A minibinder for a bacterial 8-oxo-dGTP diphosphatase

The target is 8-oxo-dGTP diphosphatase from Pseudomonadota: MSDVSPAPALVSAPASAPVSAPASAPAPAAPWPEDRIPVDVAVGVLVRRTPDGQEGEFLLTSRPEGKVYAGYWEYPGGKLEQGETVEQALRRELQEELGITIGPAHPWKVEMMDYPHARVRLHFCKVFDWEGEFEMREQQAMAWQTLPVQVQPVLPGTIPVLRWFAEERGHTGPTHVG

The starting design is a 75-residue minibinder: NEEPKDKKEVIEKLKEKLREMGDEELVKQIDELYDFDLSTLRALARRVNNMPAPTLRNFLMHFLEVSDRLDPPPQ

Backbone model:
């Protein structure tokens, strides 16, 4: 599929470029939420396969002492840095937090959030392959889970992800305890 | 002139709405809003002004989580 008419536009139609922004662009506060440049956040959903090749357990980590929601269980991730793609950010964040080097990040869901102080774009990616041994560098815990999730409490933003898994897997009971 | 004058006014009003739902765990988490400046809290109050309590609860839960993800982690 060809992408486009270059003649009238200078360079205006990137087809599937990584997320990036000019380093020195002004950052005006737009009066409308839709006008703001979103802050991009990558969220890593690590998934093991079952012996028969189906998707199985996913990884949750607890938040360490001293953080908002300390002790709550979440999917790991973080904000994109200048010039990073989502995959680059996930690779960096998961190395920093978990000590592993991930393989491909597979886009799964994107959610937009509008808050008074920021517009946020959350990129949920499944990760099926990684190298290295897990190392909890911030003294968090880790747990492999399936539905219903048994670790508690779960972070509020974790719940939508559990519902997406429930839809994919035909799960009809509670997604989590407590 | 009727806008909230300080953080406590905003935060206690939000807590009152949430207590009627009986979710004492979320009411405790609302104290994390003290970490935001007053201008942000005023904008938050305006955004949620007419939300029903279940919608307000969901919005505040995600607001706090997402805001924390925007902070860089310490090295």
């Amino acid at each position: 599929m060809s992408d486009v008419s270059p003649a009238p536009a200078l360079v205006s139609a990137p087809a599937s470029a990584p997320v990036s922004a000019p380093a020195s662009a002004p950052a005006p506060a737009a009066p409308w939420p839709e006008d703001r440049i979103p802050v991009d956040v990558a969220v890593g959903v690590l998934v093991r396969r079952t012996p028969d090749g189906q998707e199985g357990e996913f990884l949750l980590t607890s938040r360490p002492e001293g953080k908002v929601y300390a002790g709550y269980w979440e999917y790991p991730g973080g904000k994109l840095e200048q010039g990073e793609t989502v995959e680059q950010a996930l690779r960096r964040e998961l190395q920093e937090e978990l000590g592993i080097t991930i393989g491909p990040a597979h886009p799964w869901k994107v959610e937009m959030m509008d808050y008074p102080h920021a517009r946020v774009r959350l990129h949920f990616c499944k990760v099926f392959d990684w190298e290295g041994e897990f190392e909890m560098r911030e003294q968090q815990a880790m747990a492999w889970q399936t539905l219903p999730v048994q670790v508690q409490p779960v972070l509020p933003g974790t719940i939508p992800v559990l519902r997406w898994f429930a839809e994919e897997r035909g799960h009809t009971g509670p997604t989590h305890v407590g | 002139n009727e806008e909230p004058k300080d953080k406590k006014e905003v935060i206690e009003k939000l807590k009152e709405k949430l207590r009627e739902m009986g979710d004492e765990e979320l009411v405790k988490q609302i104290d994390e809003l003290y970490d935001f400046d007053l201008s942000t809290l005023r904008a938050l109050a305006r955004r949620v002004n007419n939300m029903p309590a279940p919608t307000l609860r969901n919005f505040l839960m995600h607001f706090l989580e997402v805001s924390d993800r925007l902070d860089p982690p310490p090295q």

The binder lays its fourth helix across the site. This helix meets target loops bearing Val68 and Tyr69, Pro116 and His117, and Leu155, along with strand residues such as Arg63, Glu74, Tyr115 and Val120. The binder's second and third helices add flanking contacts. All structures here are computed models, and every binding outcome is a prediction drawn from them, not a measurement. Each step alters the incumbent, the best design so far, and its substitutions carry forward only if the variant displaces it.

The first step changes alanine 43 to serine and phenylalanine 63 to valine. The alanine, in the third helix, touches target Pro116, while the phenylalanine, in the fourth, lies against target Tyr115, Pro116 and His117. The pair seems to diminish predicted affinity. No reliable pose emerges; losing the ring is a plausible cause, though the serine may contribute.

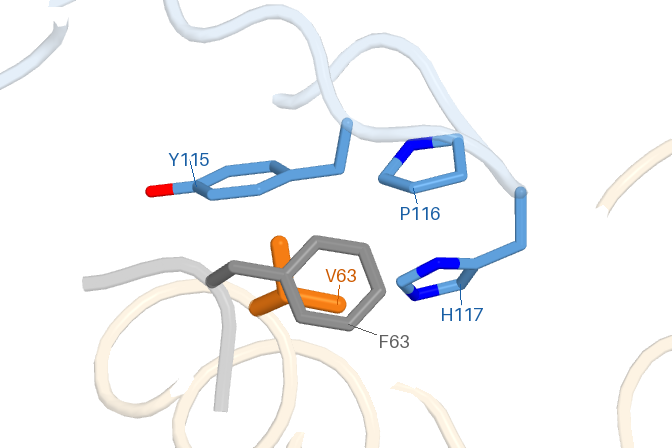
Phenylalanine 63 to valine, with the old side chain gray, the new one orange, and target Tyr115, Pro116 and His117 blue. In every panel, a dashed line is a polar contact in that particular model; some don't hold up in repeat predictions, and the text doesn't count them.

Next come phenylalanine 36 to isoleucine, in a loop touching target His117, and glutamate 65 to glycine, where the fourth helix meets target Leu155 and hydrogen-bonds to the Gly157 backbone. With these, the binder ends up binding worse in the model. Its placement is uncertain, and glycine may loosen the helix as well as surrendering contacts.

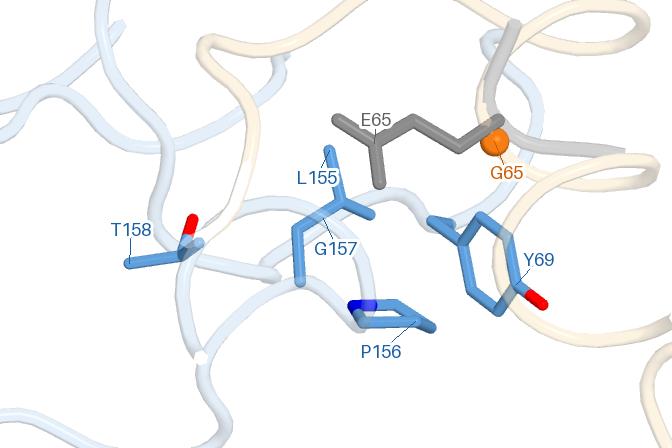
Glutamate 65 to glycine, laid onto the earlier pose, near target Leu155 and Gly157.

Leucine 26 to tyrosine is paired with leucine 44 to alanine. The former leucine grazes target Tyr69 from the second helix, and the latter rests on target Pro116 from the third. By the model's reckoning, this variant is a weaker binder than the incumbent. Without a dependable pose, contacts cannot say why.

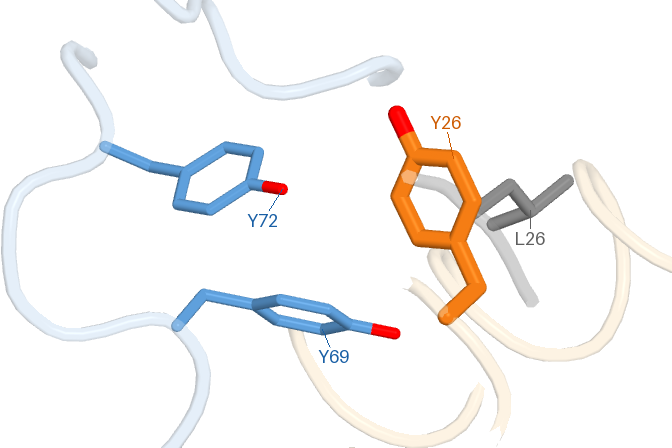
Leucine 26 to tyrosine, near target Tyr69 and Tyr72.

In the fourth helix, phenylalanine 59 to tryptophan and histidine 62 to asparagine replace residues lying on target Tyr115 and Pro156, respectively. When the pair is modeled, the complex is stabilized, and the variant becomes the incumbent. The tryptophan spans target Tyr115 and Pro116, the asparagine hydrogen-bonds to the target's Gly157 backbone, and binder Met61 now reaches target Tyr72. The broader ring, the new bond or both may be responsible.

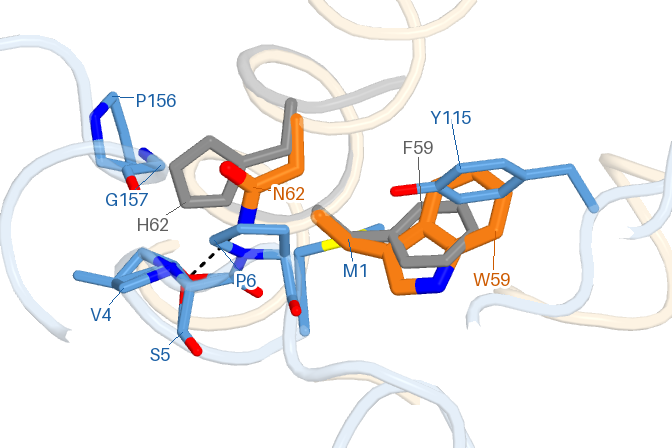
Histidine 62 to asparagine and phenylalanine 59 to tryptophan, with the old binder laid onto the new pose, near target Tyr115, Pro156 and Gly157.

The same helix then receives methionine 61 to leucine and arginine 69 to isoleucine. The methionine touches target Tyr69, Tyr72 and Pro156; the arginine forms a salt bridge with target Glu74 and a hydrogen bond to the Tyr75 backbone. The step is likely a setback for predicted binding. The pose is unresolved, but isoleucine can make neither polar interaction, and branched leucine may fit less well than flexible methionine.

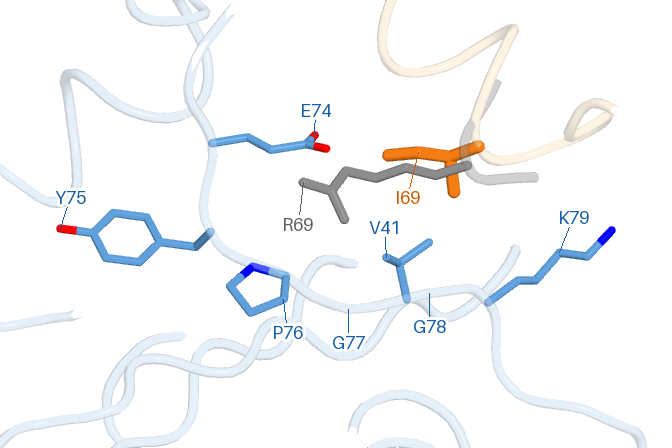
Arginine 69 to isoleucine, near target Glu74 and Tyr75.

Leucine 56 to lysine and leucine 70 to glutamate fall toward opposite ends of that helix. The first leucine has no consistent target partner, whereas the second sits on target Val39 and Val120 and hydrogen-bonds through its backbone to target Lys79. Together they seem to lower computed affinity. No trustworthy pose results, though a carboxylate beside two valines would plausibly be costly.

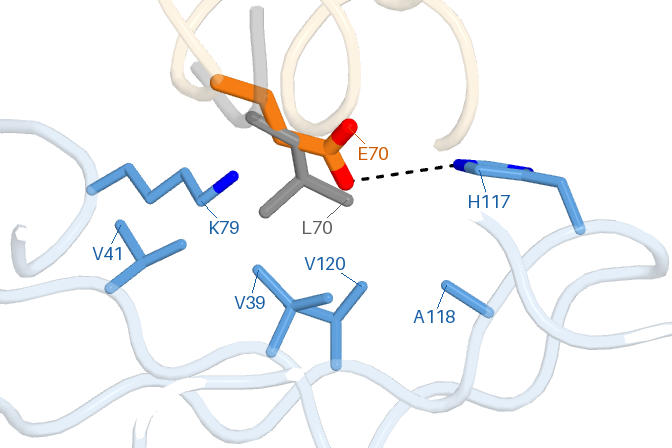
Leucine 70 to glutamate, near target Val39, Lys79 and Val120.

Phenylalanine 63 to histidine, made alone, exchanges the ring facing target Tyr115, Pro116 and His117. Here the binder ends up with far worse predicted binding. It finds no convincing placement, suggesting that a smaller, more polar ring serves this patch poorly.

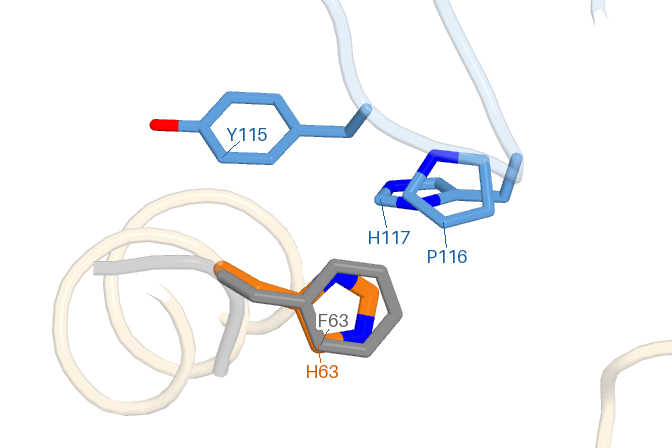
Phenylalanine 63 to histidine, near target Tyr115, Pro116 and His117.

Leucine 44 to lysine and leucine 64 to serine alter a residue now only brushing target Pro116 and a fourth-helix residue seated on target Tyr69. The model rates this variant a much weaker binder than the incumbent. Its contacts cannot be assigned, but both substitutions make nonpolar positions polar, which may spoil packing.

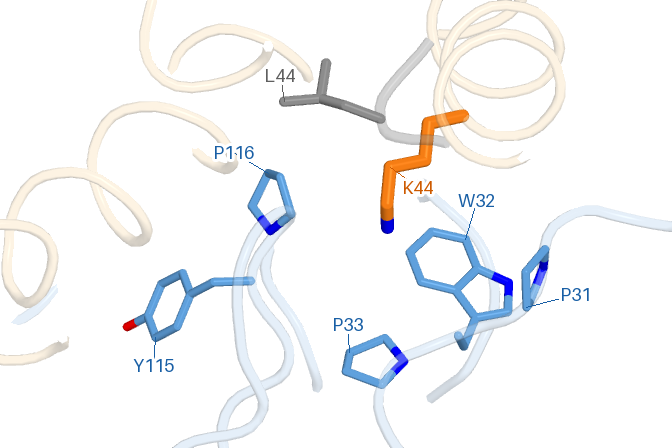
Leucine 44 to lysine, near target Trp32 and Pro116.

Glutamate 65 to valine replaces a side chain that touches target Leu155, bonds to the Gly157 backbone and lies close to the target's like-charged Glu74. The modeled complex is stabilized, and the valine is kept. In a shifted pose it nestles against target Arg63, Tyr69 and Leu155, while binder Asn58 reaches target Pro156. Better packing and relief of repulsion probably outweigh both the lost hydrogen bond and a new approach of binder Arg69 to the positive target Arg63.

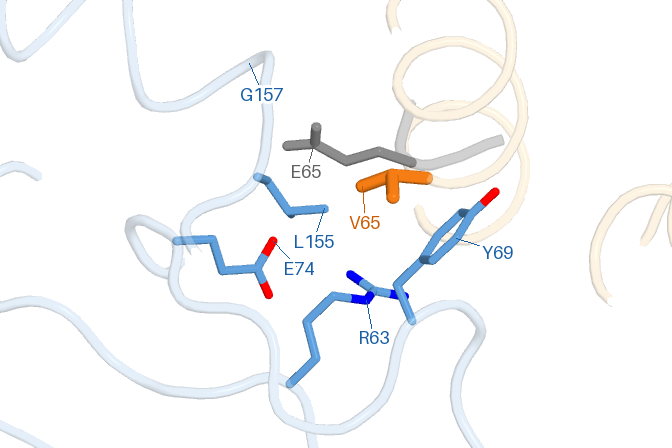
Glutamate 65 to valine, near target Arg63, Tyr69, Glu74 and Leu155.

Glutamine 29 to glutamate, in the second helix, and asparagine 58 to aspartate, in the fourth, convert amides resting on target Tyr69 and Pro156, respectively, into acids. This is likely an improvement in computed binding, and both join the incumbent. The pose moves, yet each residue keeps its partner, so the contacts leave the gain unexplained.

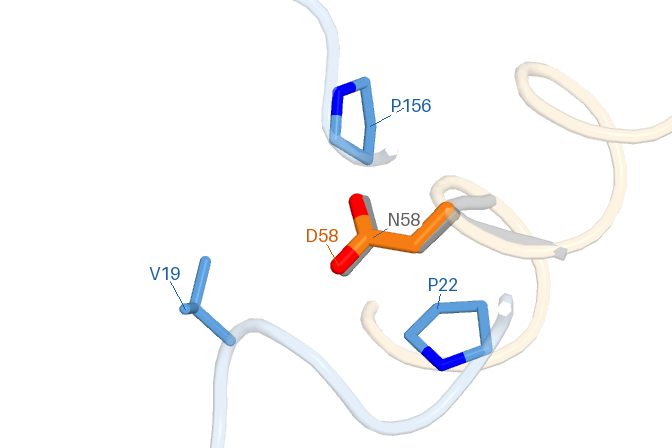
Asparagine 58 to aspartate, near target Val19, Pro22 and Pro156.

Alanine 43 to proline revisits the third helix where it touches target Pro116. The substitution seems to cut predicted affinity sharply. The new proline meets target Trp32 instead, and binder Asp68 loses a salt bridge to target Lys67. Lacking a backbone amide hydrogen, proline may distort the helix and disturb distant contacts.

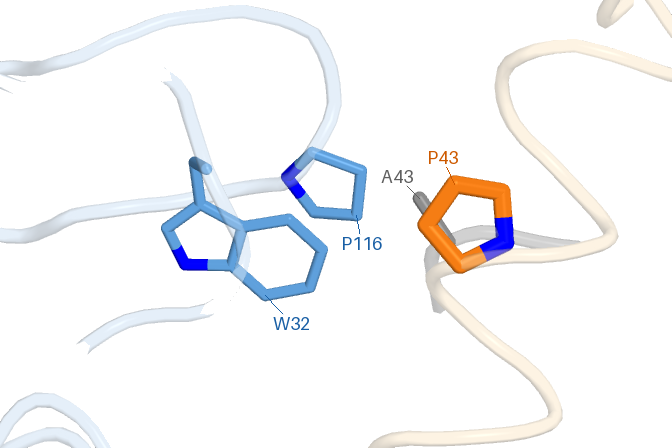
Alanine 43 to proline, near target Trp32 and Pro116.

Phenylalanine 63 to tyrosine adds a hydroxyl to the ring on target Tyr115, Pro116 and His117. As for this variant, it is expected to bind far worse. The ring retains its partners, but binder Glu29, Leu64 and Leu70 lose their packing against target Tyr69, Val68 and Val120, respectively. As with histidine, added polarity appears unwelcome, and accommodating the hydroxyl may strain the wider interface.

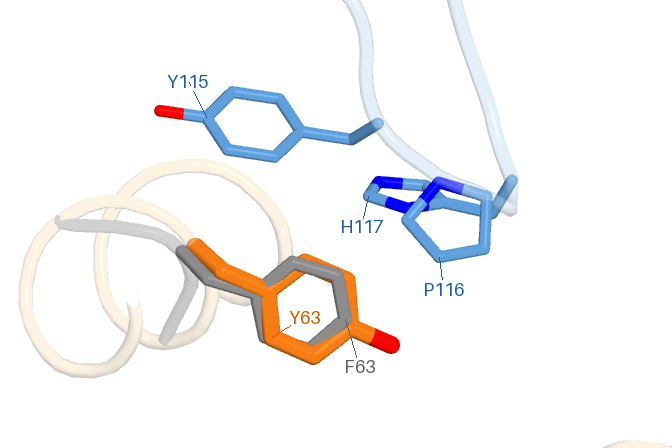
Phenylalanine 63 to tyrosine, near target Tyr115, Pro116 and His117.

Glutamate 29 to histidine accompanies tryptophan 59 to tyrosine. The glutamate lies on target Tyr69, the tryptophan on target Tyr115 and Pro116. By the model's reckoning, the variant binds much more weakly than the incumbent. The histidine adds target Val68, while the tyrosine gives up target Pro116, which binder Leu44 picks up. Binder Leu64 leaves target Tyr69, and binder Asp68 parts from target Lys67. Either substitution could underlie these losses.

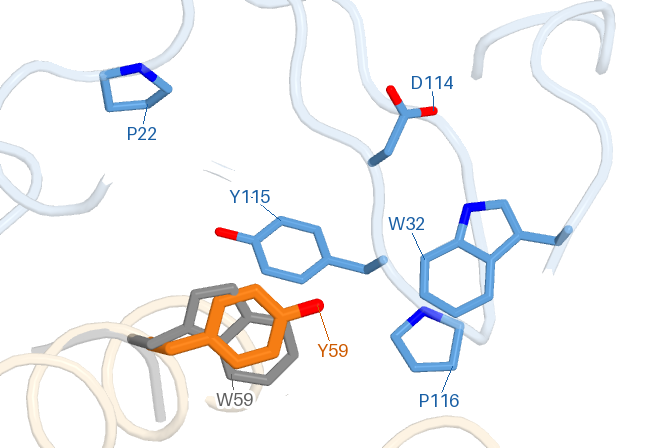
Tryptophan 59 to tyrosine, near target Tyr115 and Pro116.

Arginine 47 to alanine comes with leucine 64 to tyrosine. The third-helix arginine leans on target Pro28 and Trp32, and the leucine on target Val68 and Tyr69. When these are modeled, the complex is greatly destabilized. The alanine touches target Pro31 and Trp32, and the tyrosine keeps only target Tyr69. Binder Glu29 gains a hydrogen bond to that residue and binder Leu44 meets target Pro116, apparently too little to offset losing the arginine's reach, the leucine's fit or both.

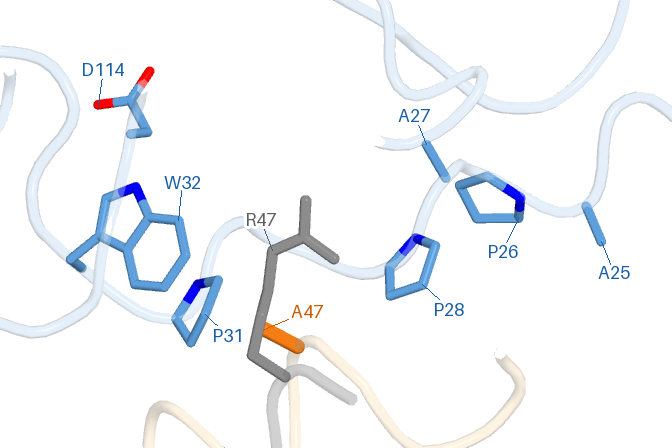
Arginine 47 to alanine, near target Pro28, Pro31 and Trp32.

Phenylalanine 36 to tyrosine and methionine 61 to tyrosine change a loop residue now skimming target His117 and a helix residue lodged among target Tyr69, Tyr72 and Pro156. The step is likely a severe setback for predicted affinity. No credible pose is found, although a rigid ring may well crowd the space that methionine fills.

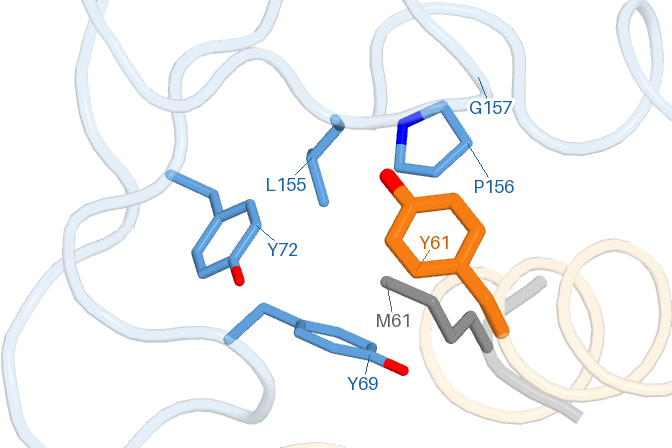
Methionine 61 to tyrosine, near target Tyr69, Tyr72 and Pro156.

Leucine 64 to arginine and valine 65 to alanine alter neighbors, the first touching target Val68 and Tyr69, the second target Arg63 and Leu155. They seem to diminish modeled affinity greatly. The pose shifts; the arginine keeps the leucine's partners, but the alanine retains only Leu155. Gains elsewhere include a salt bridge from binder Arg69 to target Glu97, while binder Asp68 and Leu70 lose target Lys67 and Val120. Reduced packing or added positive charge near a basic stretch of the target could be responsible.

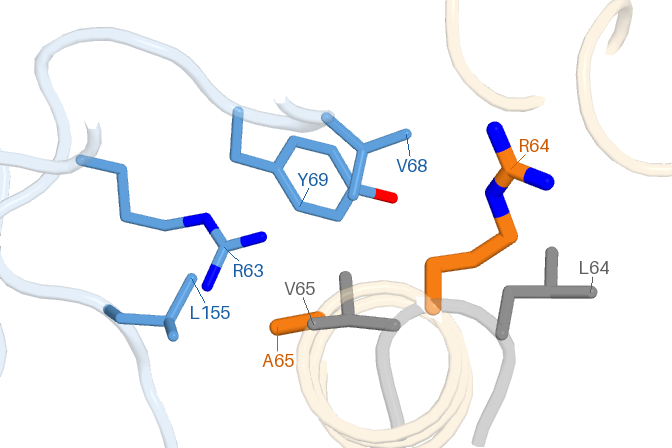
Valine 65 to alanine and leucine 64 to arginine, with the old binder laid onto the new pose, near target Arg63, Val68, Tyr69 and Leu155.

Arginine 47 to isoleucine changes only the residue lying against target Pro28 and Trp32. The binder ends up binding far worse in the prediction. Isoleucine keeps target Trp32 and trades Pro28 for Pro116, an exchange that hardly explains so large a loss.

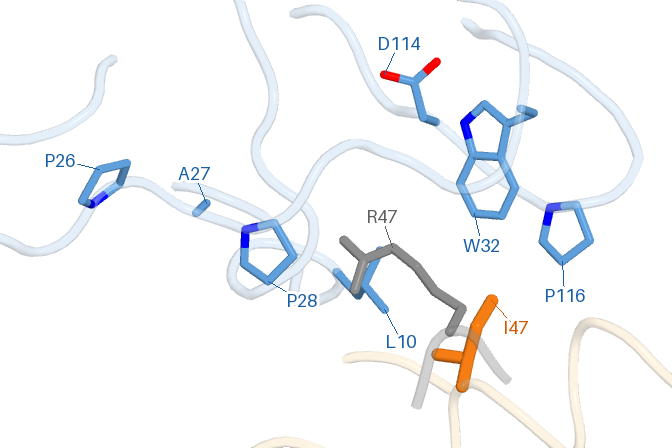
Arginine 47 to isoleucine, near target Pro28, Trp32 and Pro116.

Leucine 26 to histidine is combined with valine 66 to isoleucine. The leucine makes glancing contact with target Tyr69, and the fourth-helix valine sits on target Tyr115 and Val120. The model judges this variant a stronger binder than the incumbent, which it replaces. The histidine lies against target Tyr69 and Tyr72 and hydrogen-bonds to the latter, while the isoleucine keeps the valine's partners. Binder Glu29 adds contact with target Val68 and a hydrogen bond to the Tyr69 backbone. A better-anchored second helix, fuller nonpolar packing or both may account for the gain.

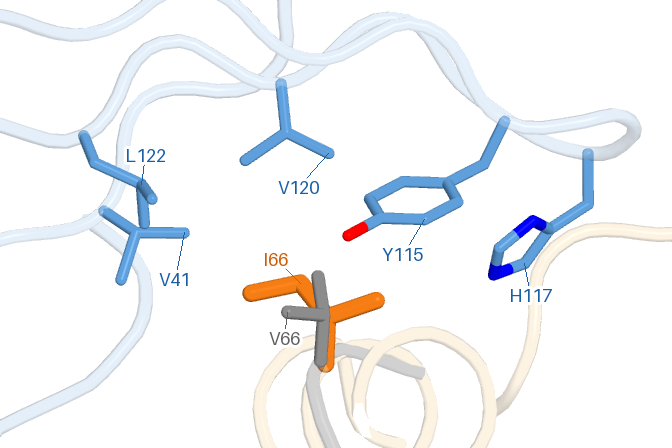
Valine 66 to isoleucine, near target Val41, Tyr115, Val120 and Leu122.

This is the best design overall, predicted to bind far better than the start: NEEPKDKKEVIEKLKEKLREMGDEEHVKEIDELYDFDLSTLRALARRVNNMPAPTLRDWLMNFLVISDRLDPPPQ

It carries forward His26, Glu29, Asp58, Trp59, Asn62, Val65 and Ile66, and its interface is modeled with confidence. Of these substitutions, only Val65 is introduced alone.

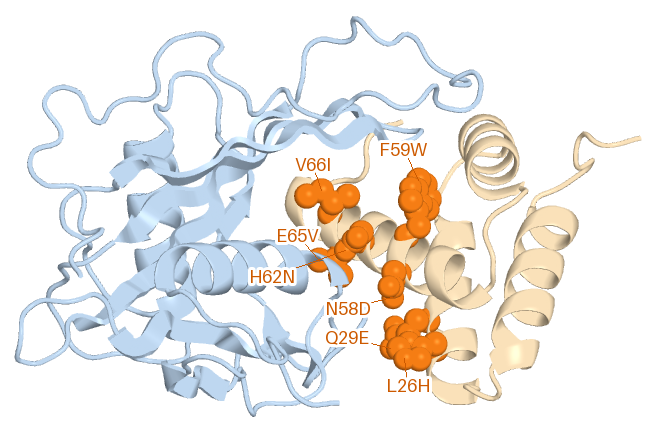
The whole final complex, with the target pale blue, the binder pale orange, and side chains that differ from the start as orange spheres.

The predictions favor a binder whose fourth helix carries the interface with closely fitted hydrophobic side chains: Trp59 and Phe63 on target Tyr115 and Pro116, Ile66 on target Val120, Leu70 on target Val39, Met61 and Leu64 around target Tyr69, and an uncharged Val65 beside target Leu155. Polar contacts complete the fit, with binder Asp68 bridging to target Arg63 and Lys67, binder Arg69 to target Glu74, and binder Asn62 and Ser67 hydrogen-bonding to target Gly157 and His117. On the flanks, binder His26 and Glu29 offer hydrogen bonds to target Tyr72 and Tyr69, and binder Arg47 rests on target Trp32.

Single substitutions in the binder argue against a polar ring at 63, glutamate at 65, proline at 43 and isoleucine at 47. Paired substitutions suggest, less firmly, avoiding very small residues at 65, a charge at 70, and replacement of Trp59, Met61, Leu64 or Arg69.